Scientist: The target is an ACT domain-containing protein from Acetoanaerobium, possibly just one domain of it: MQTNVQVNLISGIDSALRAVTMLRRKGIKFYEISIYSTSLSLIIPIETESIVRAQLSKLSDIEVLVN

The starting binder is an antibody Fv: VH: QVQLVQSGAEVKKPGSSVKVSCKASGGTLRNYLVGWVRQAPGQGLEWVGSVLVYFGDTNYARKFQGRVTITADKSSNIAYMELTSLRFEDTAVYYCARQAGSSLFDDDEDPDDDMEVWGQGTTVTVSS VL: QSALTQPPSASGSPGQSVTISCTGTYNNIGISLGVSWYQQHAGKVPKLMIFEVSKRASGVPDRFSGSKSGNTASLTVSGLQAEDEADYYCSSWPIISQEVVFGGGTKLTVL

Folding the sequences together gives this model.
């Protein structure tokens, strides 16, 4: 049903805002968004995980952590 | 060029339901976010909700939660918006739009499409 | 009751510049990168002009520009032309909410 995607932020909270905004423009549903100074945690529908990871990996100011 | 063609005008009584269709031609809805926006006579734009067609995932404005259902058929390239328990204030033009930059699979190979495509609008009149 | 506040009207003479404001909250404008602007001529469907605060949509002249400062987004129309007379709406995707919100609209009159 749900999965967690963890992200390291290179440019702090601004990197998180860019990532979330990009995903919202694509209509991705979030169950939970947690933003910290150096990390972002997303709880998303499991069926969207592979697409979310692919989209996030295009961003140069973040690093998507392997679970 | 992608075009969105909506179903025709509807006249409905209070308490009834309406279902508006939005069909794409010259392109696809399958990988895109489709939004629904309405405009009451002489009023501004109001977001109703959206569907991410590939997954069928929806988001609705709180104002419409419980009365609106947005769906899509990937294979026929049609999105739908159904609004129930109609009230006089639901009288409006209802638009569908394929959101610019919303494609799920056009990262490197397909350029982001900066063009947002809107349907022609469907007038729904709620009248006794 | 619009979540984003726009002036109800604005005006300018041909060749001048007009700026339309769109004021919201920290959540729906201040930290949001999903600010858009739409143009709607009378009796026509809305047309996306600006997205992501300042990016022009395809085919939109460079005399249309967008910006944001604090909780206020701005649309500037320079070199004003008669065909710019229309209603203009801002919209935003707030970070905390999945609801898209619109401003109440601004009627731009070219004098």
């Amino acid at each position: 049903m749900q999965t967690n995607v963890q992200v390291n932020l290179i440019s702090g909270i601004d990197s998180a805002l860019r990532a979330v905004t990009m995903l919202r423009r694509k209509g991705i549903k979030f169950y939970e968004i947690s933003i910290y100074s150096t990390s972002l945690s997303l709880i998303i529908p499991i069926e969207t995980e592979s697409i979310v990871r692919a989209q996030l990996s295009k961003l140069s100011d973040i690093e998507v952590l392997v679970n | 060029q992608v075009q969105l063609v909506q179903s025709g005008a509807e006249v409905k009584k209070p308490g009834s339901s309406v279902k508006v269709s939005c069909k794409a031609s010259g392109g696809t809805l399958r990988n895109y976010l489709v939004g629904w926006v309405r405009q009451a006579p002489g009023q501004g734009l109001e977001w109703v909700g959206s569907v991410l067609v590939y997954f069928g995932d929806t988001n609705y404005a709180r104002k419409f939660q419980g009365r609106v259902t947005i769906t899509a058929d990937k294979s026929s390239n049609i999105a739908y918006m159904e609004l129930t328990s109609l009230r006089f204030e639901d009288t409006a033009v209802y638009y569908c739009a394929r959101q610019a930059g919303s494609s799920l699979f056009d990262d490197d190979e397909d350029p982001d499409d900066d063009m947002e495509v809107w349907g022609q609008g469907t007038t729904v009149t709620v009248s006794s | 009751q619009s979540a984003l506040t726009q002036p109800p009207s604005a005006s300018g003479s041909p060749g001048q510049s007009v700026t339309i404001s769109c004021t919201g909250t920290y959540n729906n404008i201040g930290i949001s990168l999903g600010v858009s602007w739409y143009q709607q001529h009378a009796g026509k469907v809305p047309k996306l002009m600006i997205f992501e605060v300042s990016k022009r949509a395809s085919g939109v002249p460079d005399r249309f520009s967008g910006s944001k400062s604090g909780n206020t987004a701005s649309l500037t129309v320079s070199g004003l032309q008669a065909e710019d007379e229309a209603d203009y709406y801002c919209s935003s995707w707030p970070i905390i909410s999945q609801e898209v919100v619109f401003g109440g609209g601004t009627k731009l009159t070219v004098l």

Where do they meet?

Colleague: The site spans a target helix carrying L17, T21 and the basic run R24, R25 and K26, the loop from G27 to F30, and another helix carrying E47, T48, I51 and Q55. VL covers much of the first helix, while VH reaches its end, the loop and the second helix. I prefix binder residues with VH or VL, numbering sequentially along each chain. All structures and outcomes here are computed predictions, untested by experiment.

Scientist: The starting design is our template until something beats it. After VH F55→R, how well does it bind?

Colleague: Less well, the predictions suggest. VH F55, in CDR-H2, lies against target E47, T48 and I51. Arginine might seem a natural partner for E47, but this variant has no reliably modelled pose. My inference is that losing the ring's packing outweighs any charge attraction.

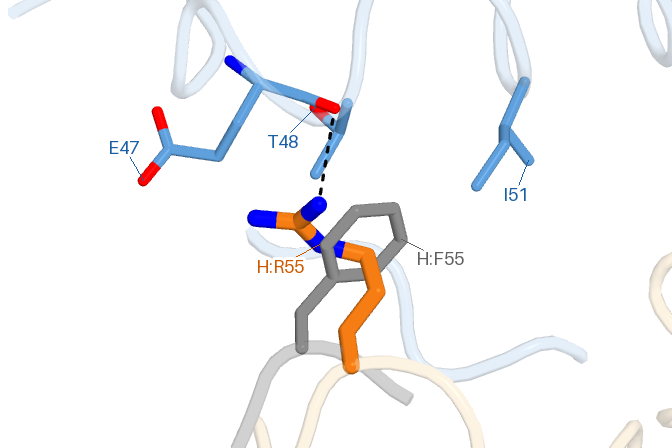
VH F55→R beside target E47, T48 and I51, with the old side chain gray, the new one orange and target residues blue. Only one of the repeated predictions is pictured each time, with dashes for its possible hydrogen bonds; the text counts only contacts that most of the models share.

Scientist: Is VH L33→G a neutral change as far as binding goes?

Colleague: No, it's predicted to be detrimental. This CDR-H1 leucine rests on target K26 and G27. Glycine removes the side chain and adds backbone flexibility. Either could hurt, but the variant's placement is too uncertain to tell.

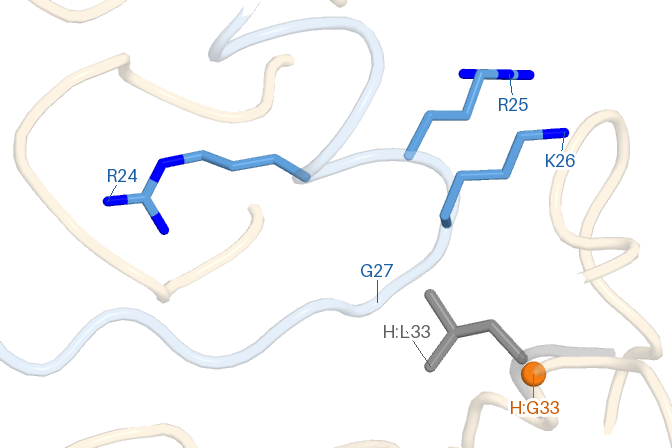
VH L33→G with target R24, R25, K26 and G27.

Scientist: How would VH F55→S change engagement with the target?

Colleague: It weakens the modelled engagement, and again no trustworthy pose emerges. Serine is probably too small and polar to cover target E47, T48 and I51. That both serine and arginine lose suggests this patch prefers a broad, nonpolar side chain.

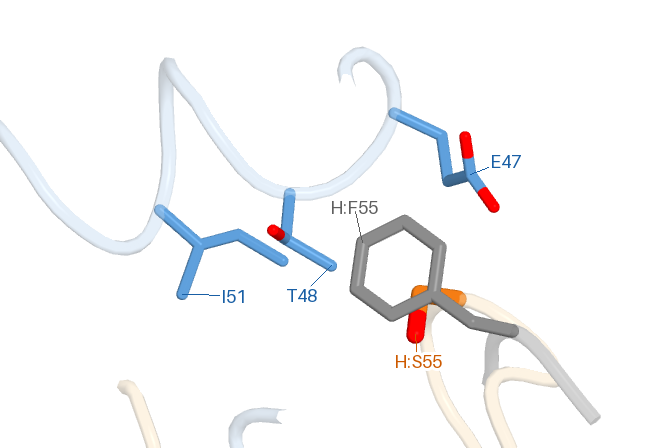
VH F55→S with target E47, T48 and I51.

Scientist: Is VH L33→N a gain-of-affinity edit?

Colleague: Yes, predicted affinity improves, so it enters the template. Asparagine stays against target G27 but gives up K26, and VH A100 loses its backbone hydrogen bond to R25. Those losses don't explain the gain. Given glycine's result, a compact polar side chain may suit this helix end better than a greasy one or none.

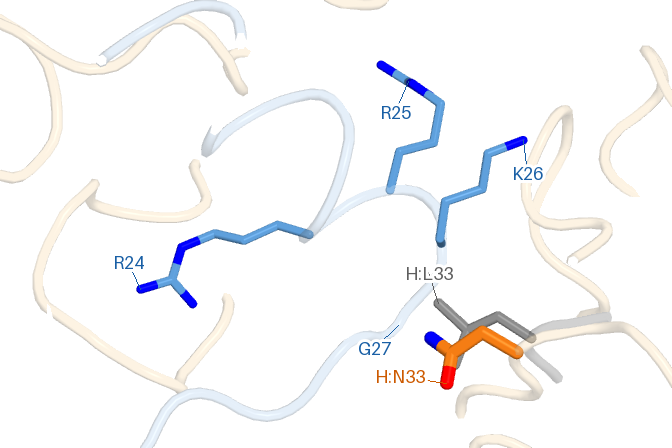
VH L33→N with target R24, R25, K26 and G27.

Scientist: Could VH S102→W give a tighter hold?

Colleague: No, the predicted hold is far looser. This CDR-H3 serine sits against target K26, whereas tryptophan lies on I51. VH D110 gains a salt bridge to K26 and a hydrogen bond to Q55, but VH S103 loses its backbone bond to K26, VH D106 its salt bridge to K58, and VH L52 its contact with I28. The bulky ring apparently forces a costly rearrangement.

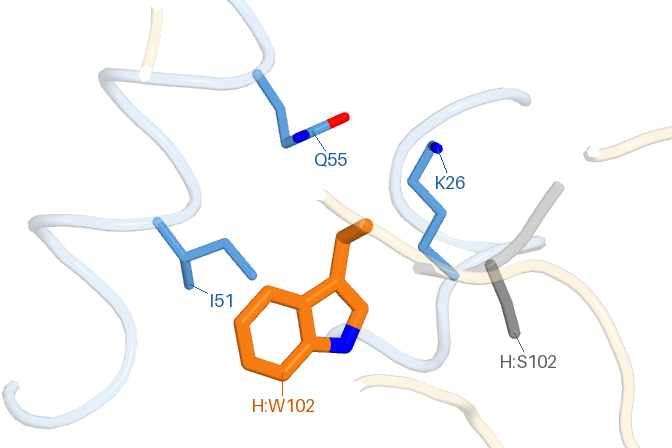
VH S102→W with target K26, I51 and Q55, the old binder overlaid on the new pose.

Scientist: Would you estimate that VH S103→A improves, impairs or maintains binding?

Colleague: It's expected to maintain it, and the template keeps serine. Both residues hydrogen-bond to target K26 through the backbone, so the hydroxyl looks dispensable.

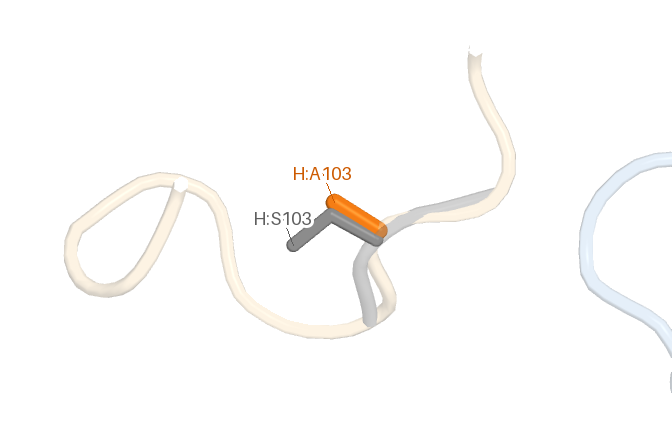
VH S103→A, with no target residue near enough to draw.

Scientist: After VH L52→N, VL I31→Y and VL W93→Y together, how well does it bind?

Colleague: Less well than the template, by prediction, and the pose shifts. VH position 52 trades nonpolar contact with target I28 for contact with K26 and G27, including a hydrogen bond to K26's backbone. VL Y31 keeps L17 and adds D14, while VL position 93 moves from R24 to T21 and R25. VH F55 leaves E47 and picks up G27 and I28. The shifted fit may be poorer, but no single edit can be blamed.

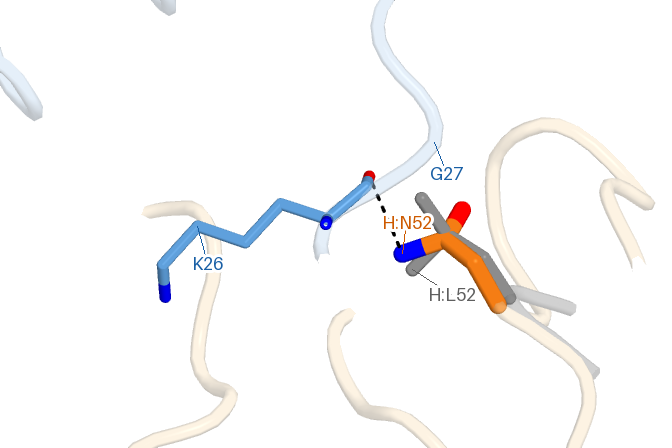
VH L52→N with target K26 and G27, the old binder overlaid on the new pose.

Scientist: Is combining VH D57→T, VH E109→R and VH M115→E neutral for binding?

Colleague: No, it's computed to be beneficial, and all three join the template. VH D57 puts a negative charge near target E47. Threonine removes that pairing and nestles against K29 and P45. VH Q99 also gains contact with R25, hydrogen-bonding to its backbone. Relieved repulsion is a plausible cause, but this trial cannot separate it from the two CDR-H3 edits, although neither position steadily touches the target before or after.

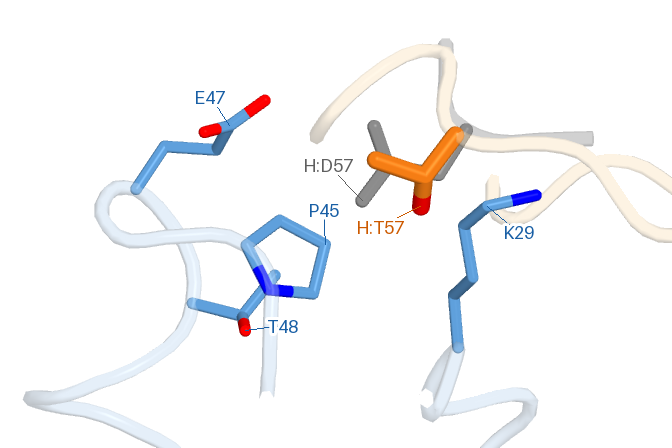
VH D57→T with target K29, P45, E47 and T48.

Scientist: How would VH L52→I, VH T58→L and VL I96→E change engagement?

Colleague: They greatly weaken predicted engagement. VH I52 keeps leucine's contacts with target G27 and I28. VH position 58 loses its backbone hydrogen bond to K29 and merely grazes it, while VL position 96, previously without a steady partner, just brushes R24. VH T57 loses P45 and VH Q99 its bond to R25, though VH N59 gains one to G27's backbone. A disturbed CDR-H2 fit could be responsible, but the edits aren't separated.

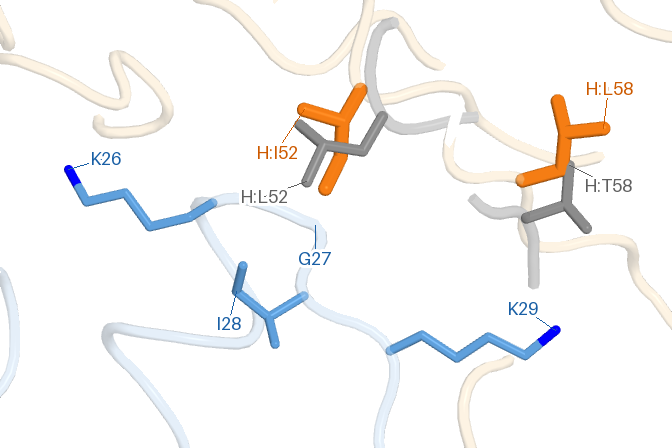
VH L52→I and VH T58→L with target K26, G27, I28 and K29.

Scientist: Is VL I31→L a gain-of-affinity edit?

Colleague: No, computed affinity is about the same, so the template stands. In CDR-L1, isoleucine only skims target L17 and leucine meets it more fully, but that extra nonpolar contact seems to matter little.

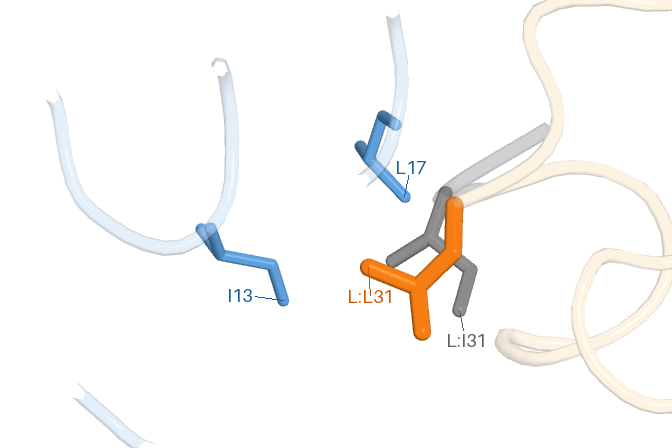
VL I31→L with target I13 and L17.

Scientist: Could VH Q99→E tighten the hold?

Colleague: Yes, the modelled hold is tighter, and the template takes this edit. The glutamine touches target R25 and hydrogen-bonds to its backbone, yet glutamate has no lasting target contact. Instead, VL W93 gains packing against T21 and R25, and VL Q98 forms a backbone hydrogen bond to R24 as VL I95 loses one. The benefit may come from that resettling, or from longer-range attraction to the basic helix.

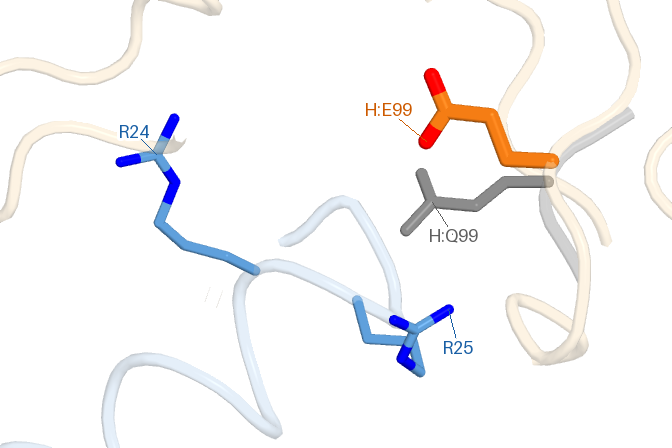
VH Q99→E with target R24 and R25.

Scientist: Do VH S103→A, VH D107→E and VL P94→D improve, impair or maintain binding?

Colleague: They're predicted to maintain it, and none is carried forward. VH A103 keeps the backbone bond to target K26, and VH position 107 has no steady contact either way. VL position 94 loses its backbone bond to R24, while VH E99 gains a salt bridge to that arginine. VL W93 swaps T21 and R25 for V20 and F30, and VH T57 leaves K29. Gains and losses may roughly cancel.

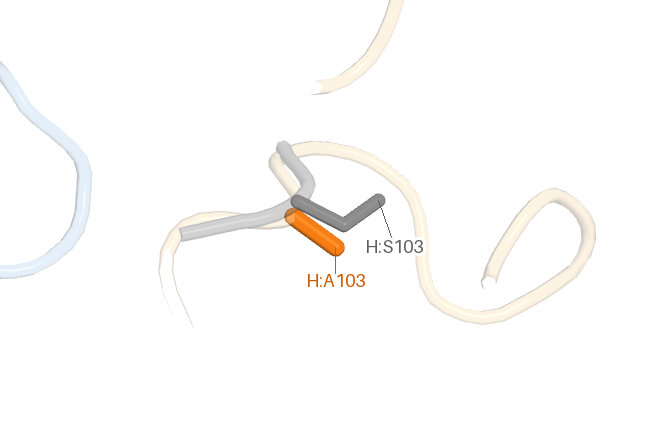
VH S103→A, with no target residue within drawing distance.

Scientist: After VH F55→Y, VH F105→R and VL W93→D, how well does it bind?

Colleague: Far less well in the prediction, and in a different pose. VH position 55 goes from covering target E47, T48 and I51 to brushing K26 and I51. VH position 105 leaves I51 and scarcely reaches A54 and Q55. VL D93 forms a salt bridge with R25, replacing tryptophan's spread across T21, R24 and R25. The charge pair apparently cannot repay so much lost aromatic packing, though each edit's share is unknown.

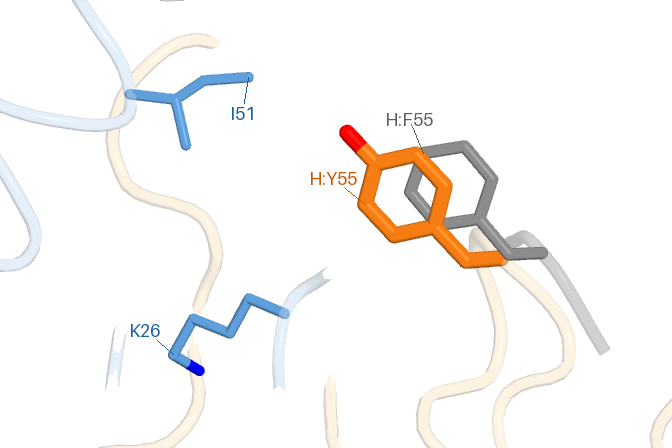
VH F55→Y with target K26 and I51, the old binder overlaid on the new pose.

Scientist: Are VH N33→L, VH T57→Q and VL P94→S neutral together?

Colleague: No, they're predicted to be strongly detrimental. VH position 33 moves from target G27 to K26, VH Q57 keeps K29 and adds a bond to its backbone, and VL position 94 loses its backbone bond to R24. As the pose shifts, VH N59 bonds to R24 and VH E99 pairs with R25, but VH L52 loses I28, VL L33 loses L17, and VH S103 loses its bond to K26. Restoring leucine undoes an earlier gain and may contribute, but it isn't isolated here.

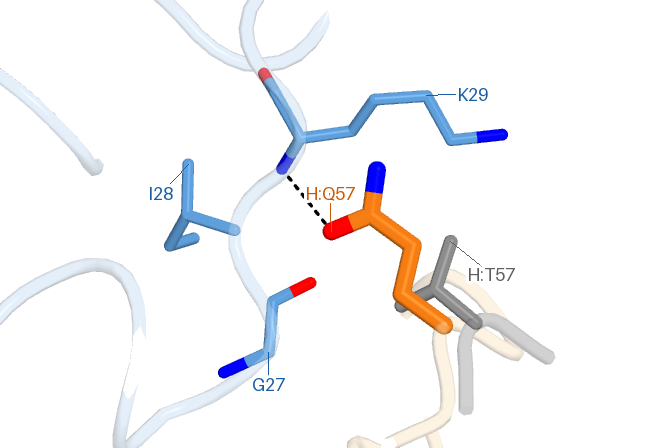
VH T57→Q with target G27, I28 and K29, the old binder overlaid on the new pose.

Scientist: How would VL E52→D change engagement?

Colleague: Predicted engagement is essentially unchanged, so the template keeps glutamate. The shorter CDR-L2 side chain retains the salt bridge to target R25 but no longer lies against it. VH L104 loses its backbone bond to Q55, and VL Q98 its contact with K29. Either acid's length seems sufficient here.

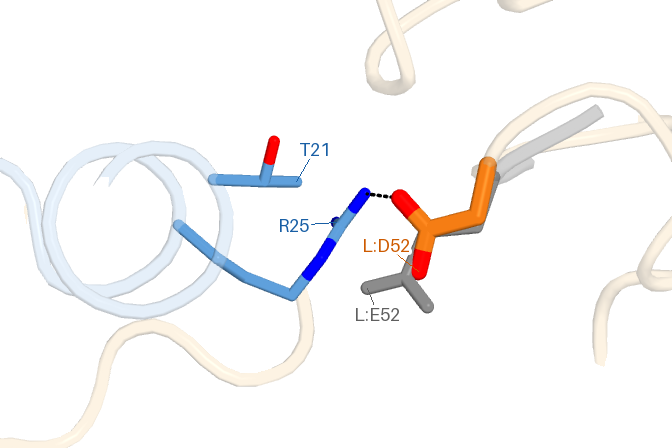
VL E52→D with target T21 and R25.

Scientist: Which design comes out best overall?

Colleague: The one carrying VH L33→N, VH D57→T, VH Q99→E, VH E109→R and VH M115→E. Its interface is confidently modelled, and it is predicted to bind far better than the start: VH: QVQLVQSGAEVKKPGSSVKVSCKASGGTLRNYNVGWVRQAPGQGLEWVGSVLVYFGTTNYARKFQGRVTITADKSSNIAYMELTSLRFEDTAVYYCAREAGSSLFDDDRDPDDDEEVWGQGTTVTVSS VL: QSALTQPPSASGSPGQSVTISCTGTYNNIGISLGVSWYQQHAGKVPKLMIFEVSKRASGVPDRFSGSKSGNTASLTVSGLQAEDEADYYCSSWPIISQEVVFGGGTKLTVL

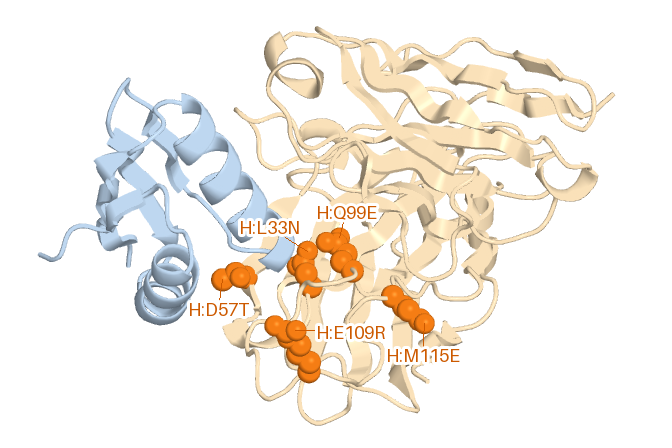
The whole final complex, with the target pale blue, the binder pale orange and side chains that differ from the start as orange spheres.

Scientist: So what does this target want from a binder?

Colleague: The predictions favor nonpolar cover on both helices. Phenylalanine at VH 55, over target E47, T48 and I51, has the most direct support. VH F105 on I51, VL W93 across T21, R24 and R25, and VH L52 on the loop's I28 look worth keeping, though they change only in combined trials. Isoleucine or leucine serves at VL 31, beside L17.

They also favor asparagine at VH 33 against G27, glutamate at VH 99, and either acid at VL 52 facing R25. Near E47, uncharged threonine at VH 57 is more tentatively preferred. Backbone hydrogen bonds tie VH T58 to K29, CDR-L3 to R24, and VH S103 to K26, where alanine does as well.

They argue against glycine at VH 33, tryptophan in place of the small serine at VH 102, and trading aromatic packing for charge. A new hydrogen bond or salt bridge is no assurance of better predicted binding when existing contacts are displaced.